The target is a DUF465 domain-containing protein from Bifidobacterium.

Target sequence: MTGSTIDELWASLCSQAILGTTDFENLDACIVQHGEIARLEADVDKLTRDHQRAKNPAQRNEIYAKLHKAKTQLAQMREV

Starting antibody Fv, with heavy (HC) and light (LC) chains each numbered sequentially: VH: QVQLVQSGAEMKKPGASVKVSCKASGYTFRYYDMHWVRQAPGQGLEWMGWIAPRSGITNYAQKFQDWVTMTRDTSINTAYMELRLRSDDTAVYYCAREGERYALGSLADWGQGTLVTVSS VL: DIQMTQSPSFLSASVGDRVTITCRASQGISNHLAWYQQKPGKAPKLLIYAANKLQRGVPSRFGGSGSGTEFTLTISSLQPEDFATYYCQQYYGMPYTFGPGTKVEIK

Predicted starting complex, target first:
Amino acid sequence: MTGSTIDELWASLCSQAILGTTDFENLDACIVQHGEIARLEADVDKLTRDHQRAKNPAQRNEIYAKLHKAKTQLAQMREV
Amino acid sequence: QVQLVQSGAEMKKPGASVKVSCKASGYTFRYYDMHWVRQAPGQGLEWMGWIAPRSGITNYAQKFQDWVTMTRDTSINTAYMELRLRSDDTAVYYCAREGERYALGSLADWGQGTLVTVSS
Amino acid sequence: DIQMTQSPSFLSASVGDRVTITCRASQGISNHLAWYQQKPGKAPKLLIYAANKLQRGVPSRFGGSGSGTEFTLTISSLQPEDFATYYCQQYYGMPYTFGPGTKVEIK
């Protein structure tokens, strides 16, 4: 279990979905998936800002490629 | 069923602004970038830019950088495009949602379009 | 900017014909190409993404091919409802750009 307030909120939501959460292995897996989604969302946000700010066409296209990849990974994680 | 419903036609003079709305339903609004594309009468399609609904971060085609503002209100699943109008900005303005996963970058779902007429 | 061109600009064909439309990019765009159909007074409709992937709900008579700089849209047996203008679009880099369109009329 993580100690962050956001992680604690997510753990509570995962527990509600598993109906009382006496299965700690399923709860741990749900919390890990939440962490991966949150990390990818932060990556997408950073890359979106970097893409917005970049002026050089080659740099913009490089950042766009990374952004496209991160968005694809995030979409795959959200398909549960 | 994904639906994008746009606000109605507008008639404006040069120097005025227009704000077109695009209300989304049938999907998780914050997950997909919203694009705006215009089409002058009898002409092809021109991409204007996009907004990331979760962050509110925008990216505009250079041509529109000083003229367009894209916003959203996630509480009502609505995107907005505001344009400071010039005499050659008569066009149908579309909102379009980007495609899923490997279709990212394609424009999978489109609003019905909003005709903006600029006349002096 | 990546420029997109299309040929022909206009074509006329009979129901049942095989129709081929070509799209060319000014630089390599991998398979990051989409095709759209637009009927008069309507929004564009996505037909093909990733050069050759059929969008959900699109009839199987539509197909796409190509990579790099040259791409084709094929309608294997033209139907009366296929009267429209067809656009290609690249999404390899920003800004996204569209071809000028190909108008298809049924004889």

Every structure and effect on binding described here is computed, not measured.

Q: Does HC Arg101→His make this binder stickier to the target?

A: No, it is predicted to be less sticky. In the baseline, the best design so far, Arg101 in CDR-H3 rests against target Glu79 and forms a salt bridge with it. Histidine is shorter and mostly uncharged, so it probably cannot replace that pairing, though the variant's placement is too uncertain to tell.

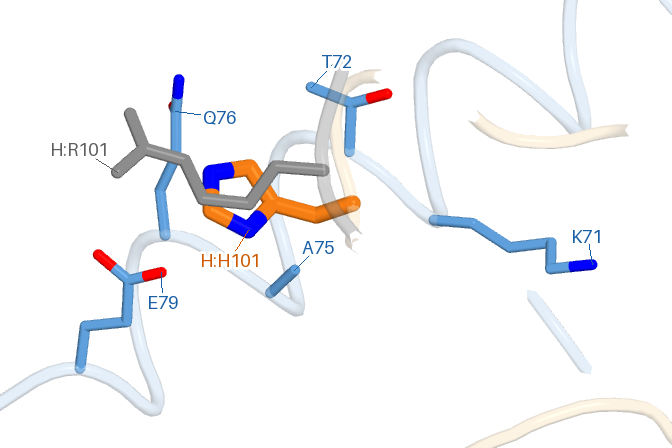
HC Arg101→His is overlaid on the baseline pose near target Gln76 and Glu79, with the old side chain gray, the new one orange and target residues blue. In every panel, a dashed line is a polar contact in that particular model; the text goes by what most predictions agree on, which may be fewer bonds.

Q: How does HC Ile57→Glu change affinity for the target?

A: The prediction is that it lowers it. Ile57 in CDR-H2 lies against target Thr48 and Arg49, and the variant has no reliable pose. Glutamate might seem a good partner for Arg49, but it gives up a hydrophobic surface and may bring negative charge close to target Asp45.

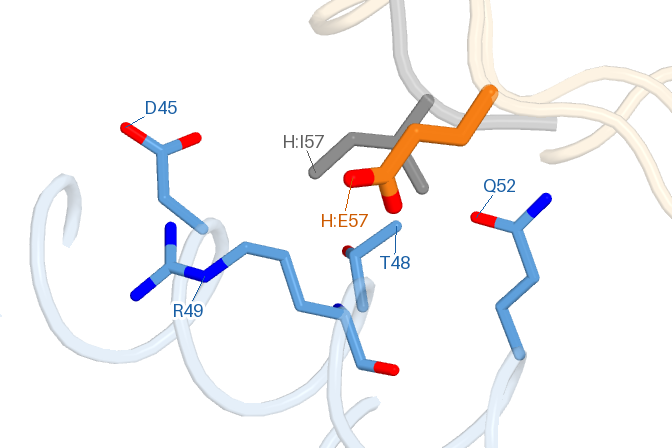
HC Ile57→Glu is shown with target Asp45, Thr48, Arg49 and Gln52.

Q: What happens to binding if we go with HC Tyr31→Phe?

A: Predicted binding is roughly unchanged. Either ring at this CDR-H1 position leans on target Arg78, which suggests the hydroxyl adds little. The baseline keeps tyrosine.

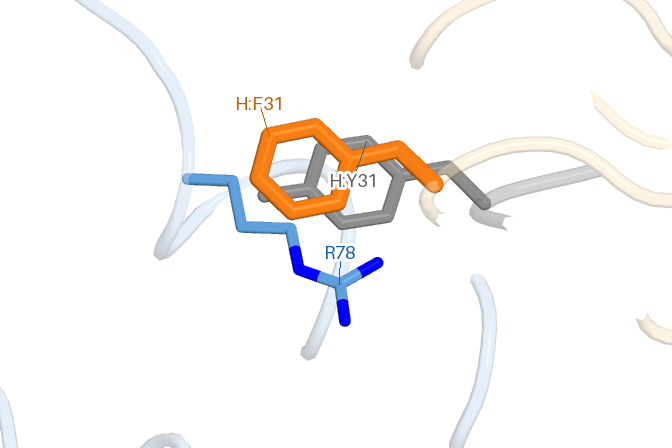
HC Tyr31→Phe is shown beside target Arg78.

Q: Do HC Thr58→Ala, LC Gly93→Ser and LC Met94→Ser make the binder stickier?

A: No, the model makes it less sticky. In the baseline, the Thr58 backbone hydrogen-bonds to target Gln52. In CDR-L3, Gly93 grazes target Asn61 and Tyr64, while Met94 fits against His51 and Tyr64. Losing methionine's bulk could matter, but three edits and an uncertain pose leave the cause open.

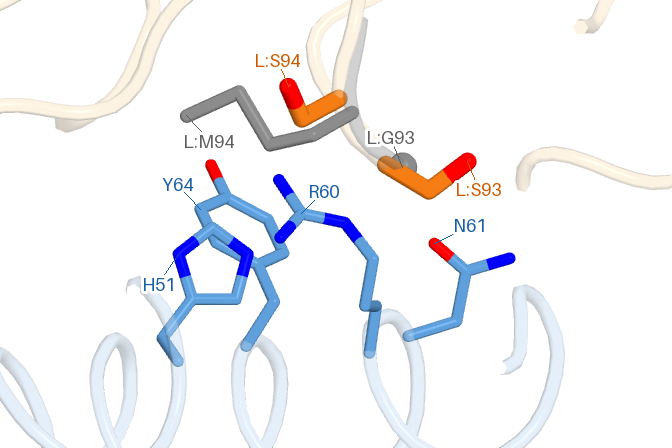
LC Gly93→Ser and Met94→Ser are overlaid on the baseline pose near target His51, Arg60, Asn61 and Tyr64.

Q: How does HC Ala52→Asn affect affinity?

A: It raises the predicted affinity. Ala52 in CDR-H2 has no consistent target contact, and asparagine only brushes target Val44 and Asp45. Nearby HC Arg54, however, gains a salt bridge with target Glu41, so the benefit may come from settling the loop. Asn52 joins the baseline.

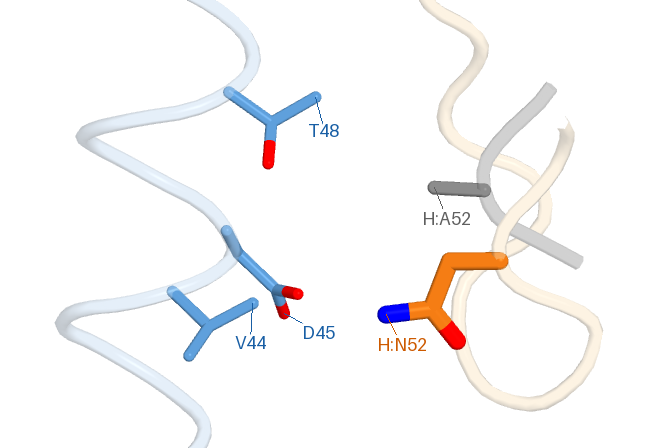
HC Ala52→Asn is shown with target Val44, Asp45 and Thr48.

Q: What happens with HC Arg101→Gly, LC Tyr91→Ser and LC Met94→Ser?

A: Modelled binding gets much weaker. Glycine removes the side chain that touches target Ala75 and pairs with Glu79. In the baseline, the Tyr91 backbone also hydrogen-bonds to target Tyr64, which Met94 presses against. No dependable pose emerges, perhaps because two separate parts of the interface are trimmed at once.

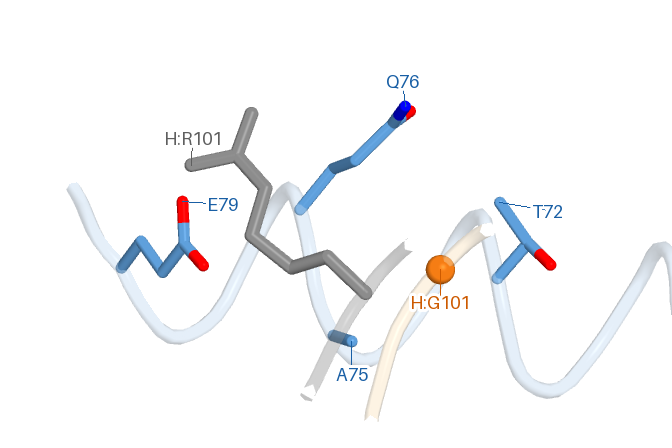
HC Arg101→Gly is shown with target Thr72, Ala75, Gln76 and Glu79.

Q: Is the binder stickier with HC Arg30→Thr, HC Arg101→Gly and LC Met94→Ser?

A: No, it is expected to be far less sticky, and its placement is again uncertain. Arg30 in CDR-H1 makes no lasting target contact. Suspicion therefore falls on the two edits shared with the previous variant, though neither is isolated here.

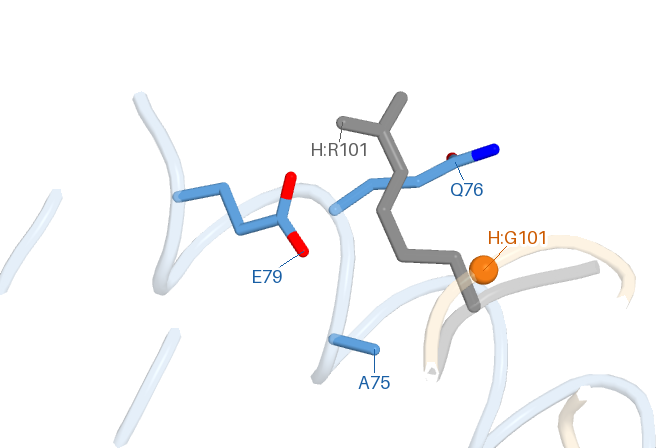
HC Arg101→Gly is overlaid on the baseline pose near target Ala75, Gln76 and Glu79.

Q: How does LC Met94→Ser alone change affinity?

A: It sharply lowers the computed affinity, and the model cannot settle on a pose. Methionine's long, flexible side chain covers target His51 and Tyr64. With the rest of CDR-L3 unchanged, small, polar serine apparently cannot make up for that packing.

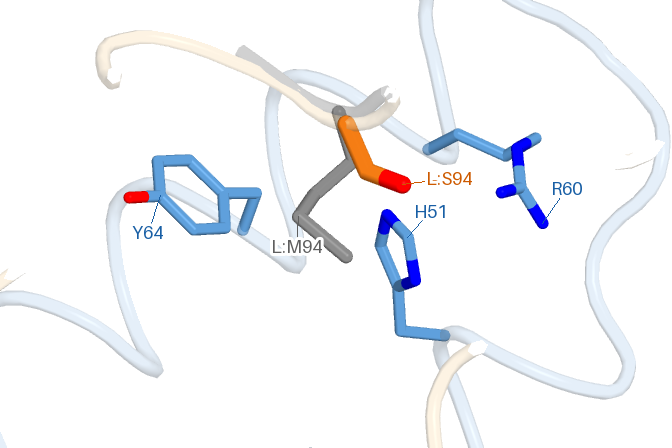
LC Met94→Ser is overlaid on the baseline pose near target His51, Arg60 and Tyr64.

Q: What happens if we go with HC Ile57→Asp, LC His32→Tyr and LC Tyr92→Leu?

A: Predicted binding gets much weaker, with no trustworthy pose. In the baseline, Ile57 sits against target Asp45, Thr48 and Arg49, whereas His32 only skims target His68 and Tyr92 only skims Tyr64. A second acid at position 57 fits the idea of repulsion from Asp45, but the LC edits may contribute too.

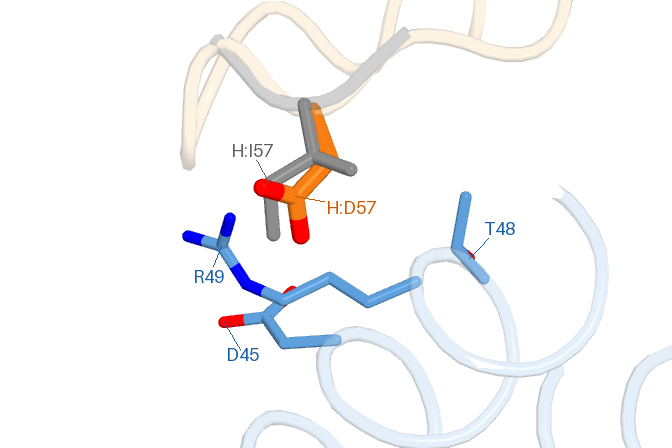
HC Ile57→Asp is overlaid on the baseline pose near target Asp45, Thr48 and Arg49.

Q: Do HC Glu100→Thr, LC Gly93→Glu and LC Tyr96→Phe make the binder stickier?

A: No, it is modelled as about equally sticky. Thr100 replaces a like-charge encounter with target Glu79 with packing and a hydrogen bond, and Glu93 gains a hydrogen bond to target Asn61. Phe96 still lies against target Tyr64 but cannot keep tyrosine's hydrogen bond to it, and HC Tyr102 loses its bond to target Gln76. Gains and losses may cancel, and the baseline stays as it is.

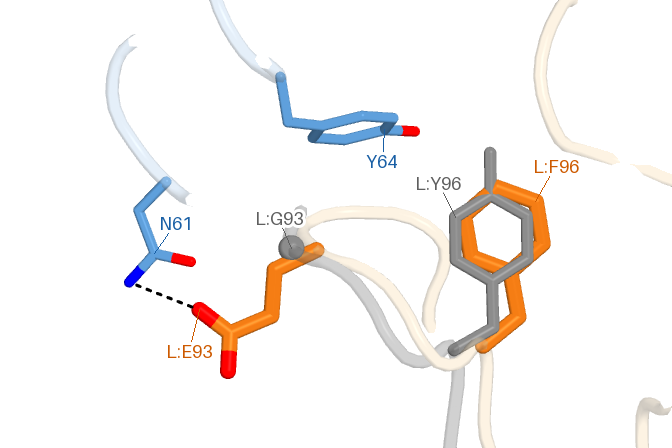
LC Gly93→Glu and Tyr96→Phe are shown with target Asn61 and Tyr64.

Q: How do HC Arg101→Gly, LC Tyr91→Ser and LC Tyr96→Trp change affinity?

A: Together they are predicted to lower it. Gly101 loses the salt bridge to target Glu79 and hardly reaches Ala75. Ser91 keeps the backbone hydrogen bond to target Tyr64, and Trp96 bonds to that residue too but no longer packs against it. HC Tyr102 and Leu104 also lose their hydrogen bonds to target Gln76 and His68. CDR-H3 seems to loosen its grip, although no single edit can be blamed.

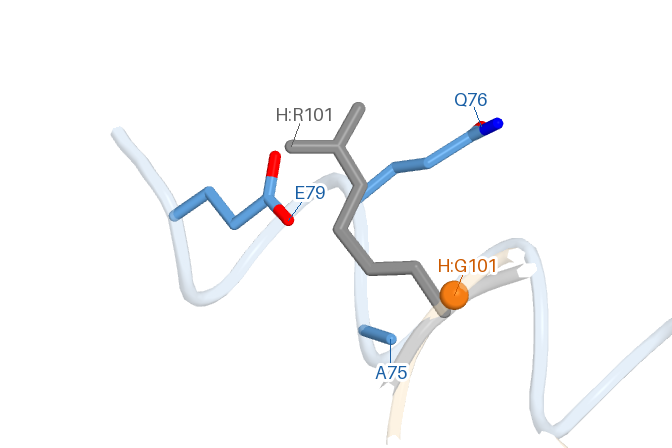
HC Arg101→Gly is shown with target Ala75, Gln76 and Glu79.

Q: What happens to binding with HC Ser55→Ala?

A: It gets much weaker in the model. Both residues make only glancing contact with target Asp45, so the contacts do not explain the drop. The serine hydroxyl might help shape CDR-H2, but that is conjecture.

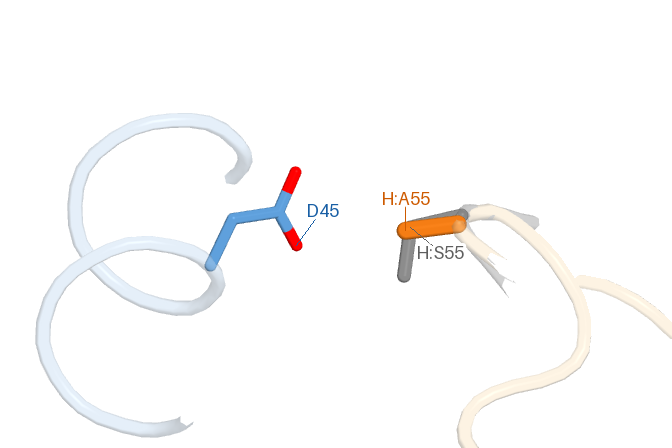
HC Ser55→Ala is shown beside target Asp45.

Q: Do LC Gly93→Phe, LC Met94→Ser and LC Tyr96→Pro make the binder stickier?

A: Yes, it is predicted to be stickier. Phe93 rests on target Asn61, a contact glycine lacks. Ser94 keeps methionine's packing against target His51 and Tyr64, and adds hydrogen bonds to His51 and, through its backbone, to Asn61. Pro96 gives up tyrosine's hydrogen bond and most of its contact with Tyr64.

Elsewhere, HC Asn59 gains a hydrogen bond to the backbone of target Thr48, HC Gln65 gains one to Gln52, and HC Arg101 comes to lie against Gln76. The bonds from HC Tyr102 to target Gln76 and from LC Tyr91 to target Tyr64 disappear. Since Ser94 fares badly alone, its new neighbors probably reshape the loop to suit it. All three edits enter the baseline.

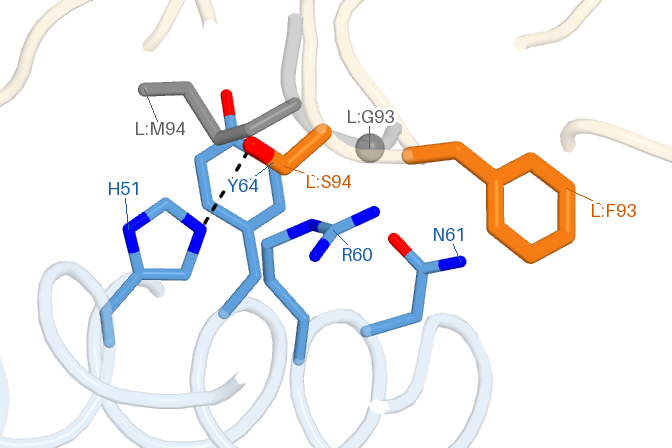
LC Gly93→Phe and Met94→Ser are shown with target His51, Arg60, Asn61 and Tyr64.

Q: How does LC Phe93→Ser change affinity?

A: It lowers the expected affinity. Serine only grazes target Asn61 and Tyr64, where the ring sat firmly on Asn61. HC Trp50 trades contact with target Tyr64 and Leu67 for Thr48, and HC Asn59 loses its bond to the Thr48 backbone. The ring thus appears to help seat both chains, and it stays.

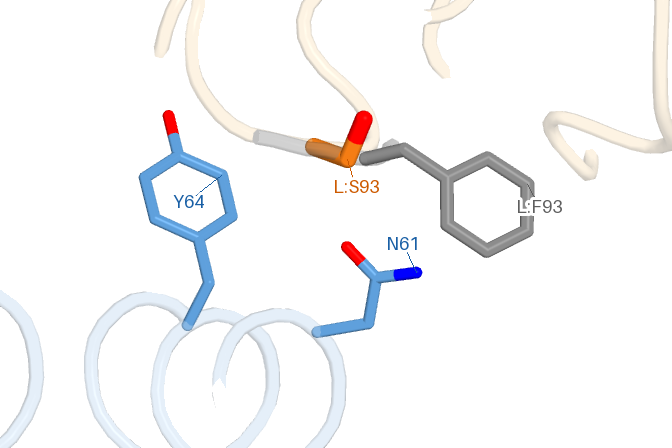
LC Phe93→Ser is shown with target Asn61 and Tyr64.

Q: What happens if we go with HC Leu107→Phe?

A: Predicted binding improves. Neither residue at this CDR-H3 position contacts the target consistently, and HC Arg101 loses its packing against target Ala75, so the contacts offer no explanation. The larger ring may support the loop from within the antibody. Phe107 is carried forward.

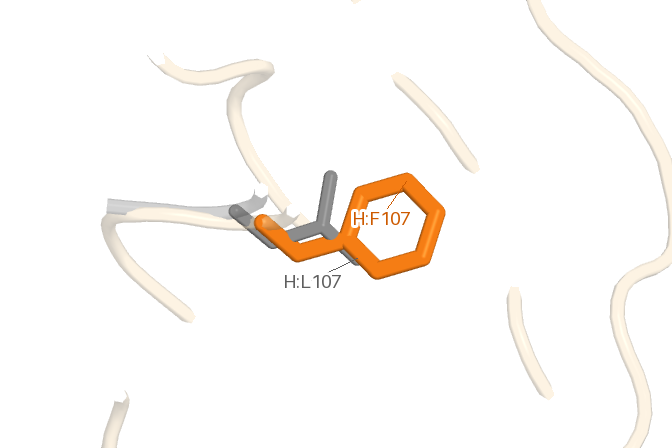
HC Leu107→Phe is shown with no target residue close enough to draw.

The best design overall combines HC Ala52→Asn and Leu107→Phe with LC Gly93→Phe, Met94→Ser and Tyr96→Pro. It is predicted to bind far better than the start, and its interface is modelled with confidence.

Final sequence: VH: QVQLVQSGAEMKKPGASVKVSCKASGYTFRYYDMHWVRQAPGQGLEWMGWINPRSGITNYAQKFQDWVTMTRDTSINTAYMELRLRSDDTAVYYCAREGERYALGSFADWGQGTLVTVSS VL: DIQMTQSPSFLSASVGDRVTITCRASQGISNHLAWYQQKPGKAPKLLIYAANKLQRGVPSRFGGSGSGTEFTLTISSLQPEDFATYYCQQYYFSPPTFGPGTKVEIK

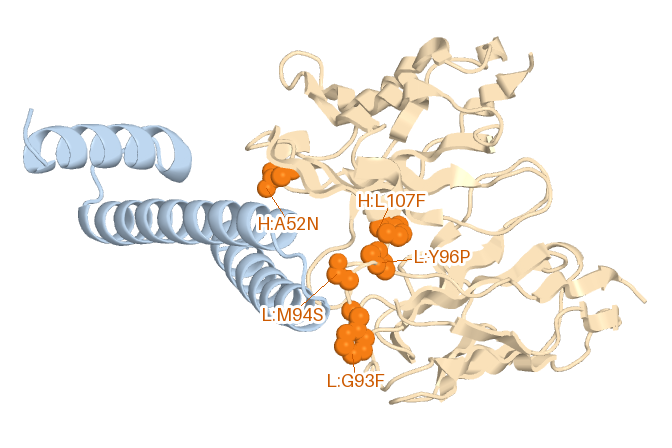
The final complex is shown with the target pale blue, the binder pale orange and the side chains that differ from the start as orange spheres.

Against this helical surface, the predictions favor complementary charges. HC Arg101 pairs with target Glu79, HC Arg54 with Glu41 and Asp45, and HC Asp33 and Glu98 with Lys71. Of these binder positions, only 101 is varied here.

The favored design also supplies hydrophobic packing: HC Trp50 against target Thr48, His51, Tyr64 and Leu67, HC Ile57 against Asp45, Thr48 and Arg49, and HC Leu104 against Lys71 and Thr72. Either tyrosine or phenylalanine at HC 31 suits target Arg78. Target His51 takes hydrogen bonds from HC Asn59 and LC Ser94, while target Asn61 is best met by a ring at LC 93 within the Phe93, Ser94 and Pro96 combination. HC Asn52, Ser55 and Phe107 are preferred despite little or no direct contact.

The predictions weigh against shortening HC Arg101, putting an acid at HC 57, removing the hydroxyl of HC Ser55, shrinking LC Phe93 to serine, or introducing LC Ser94 without the accompanying changes to its loop.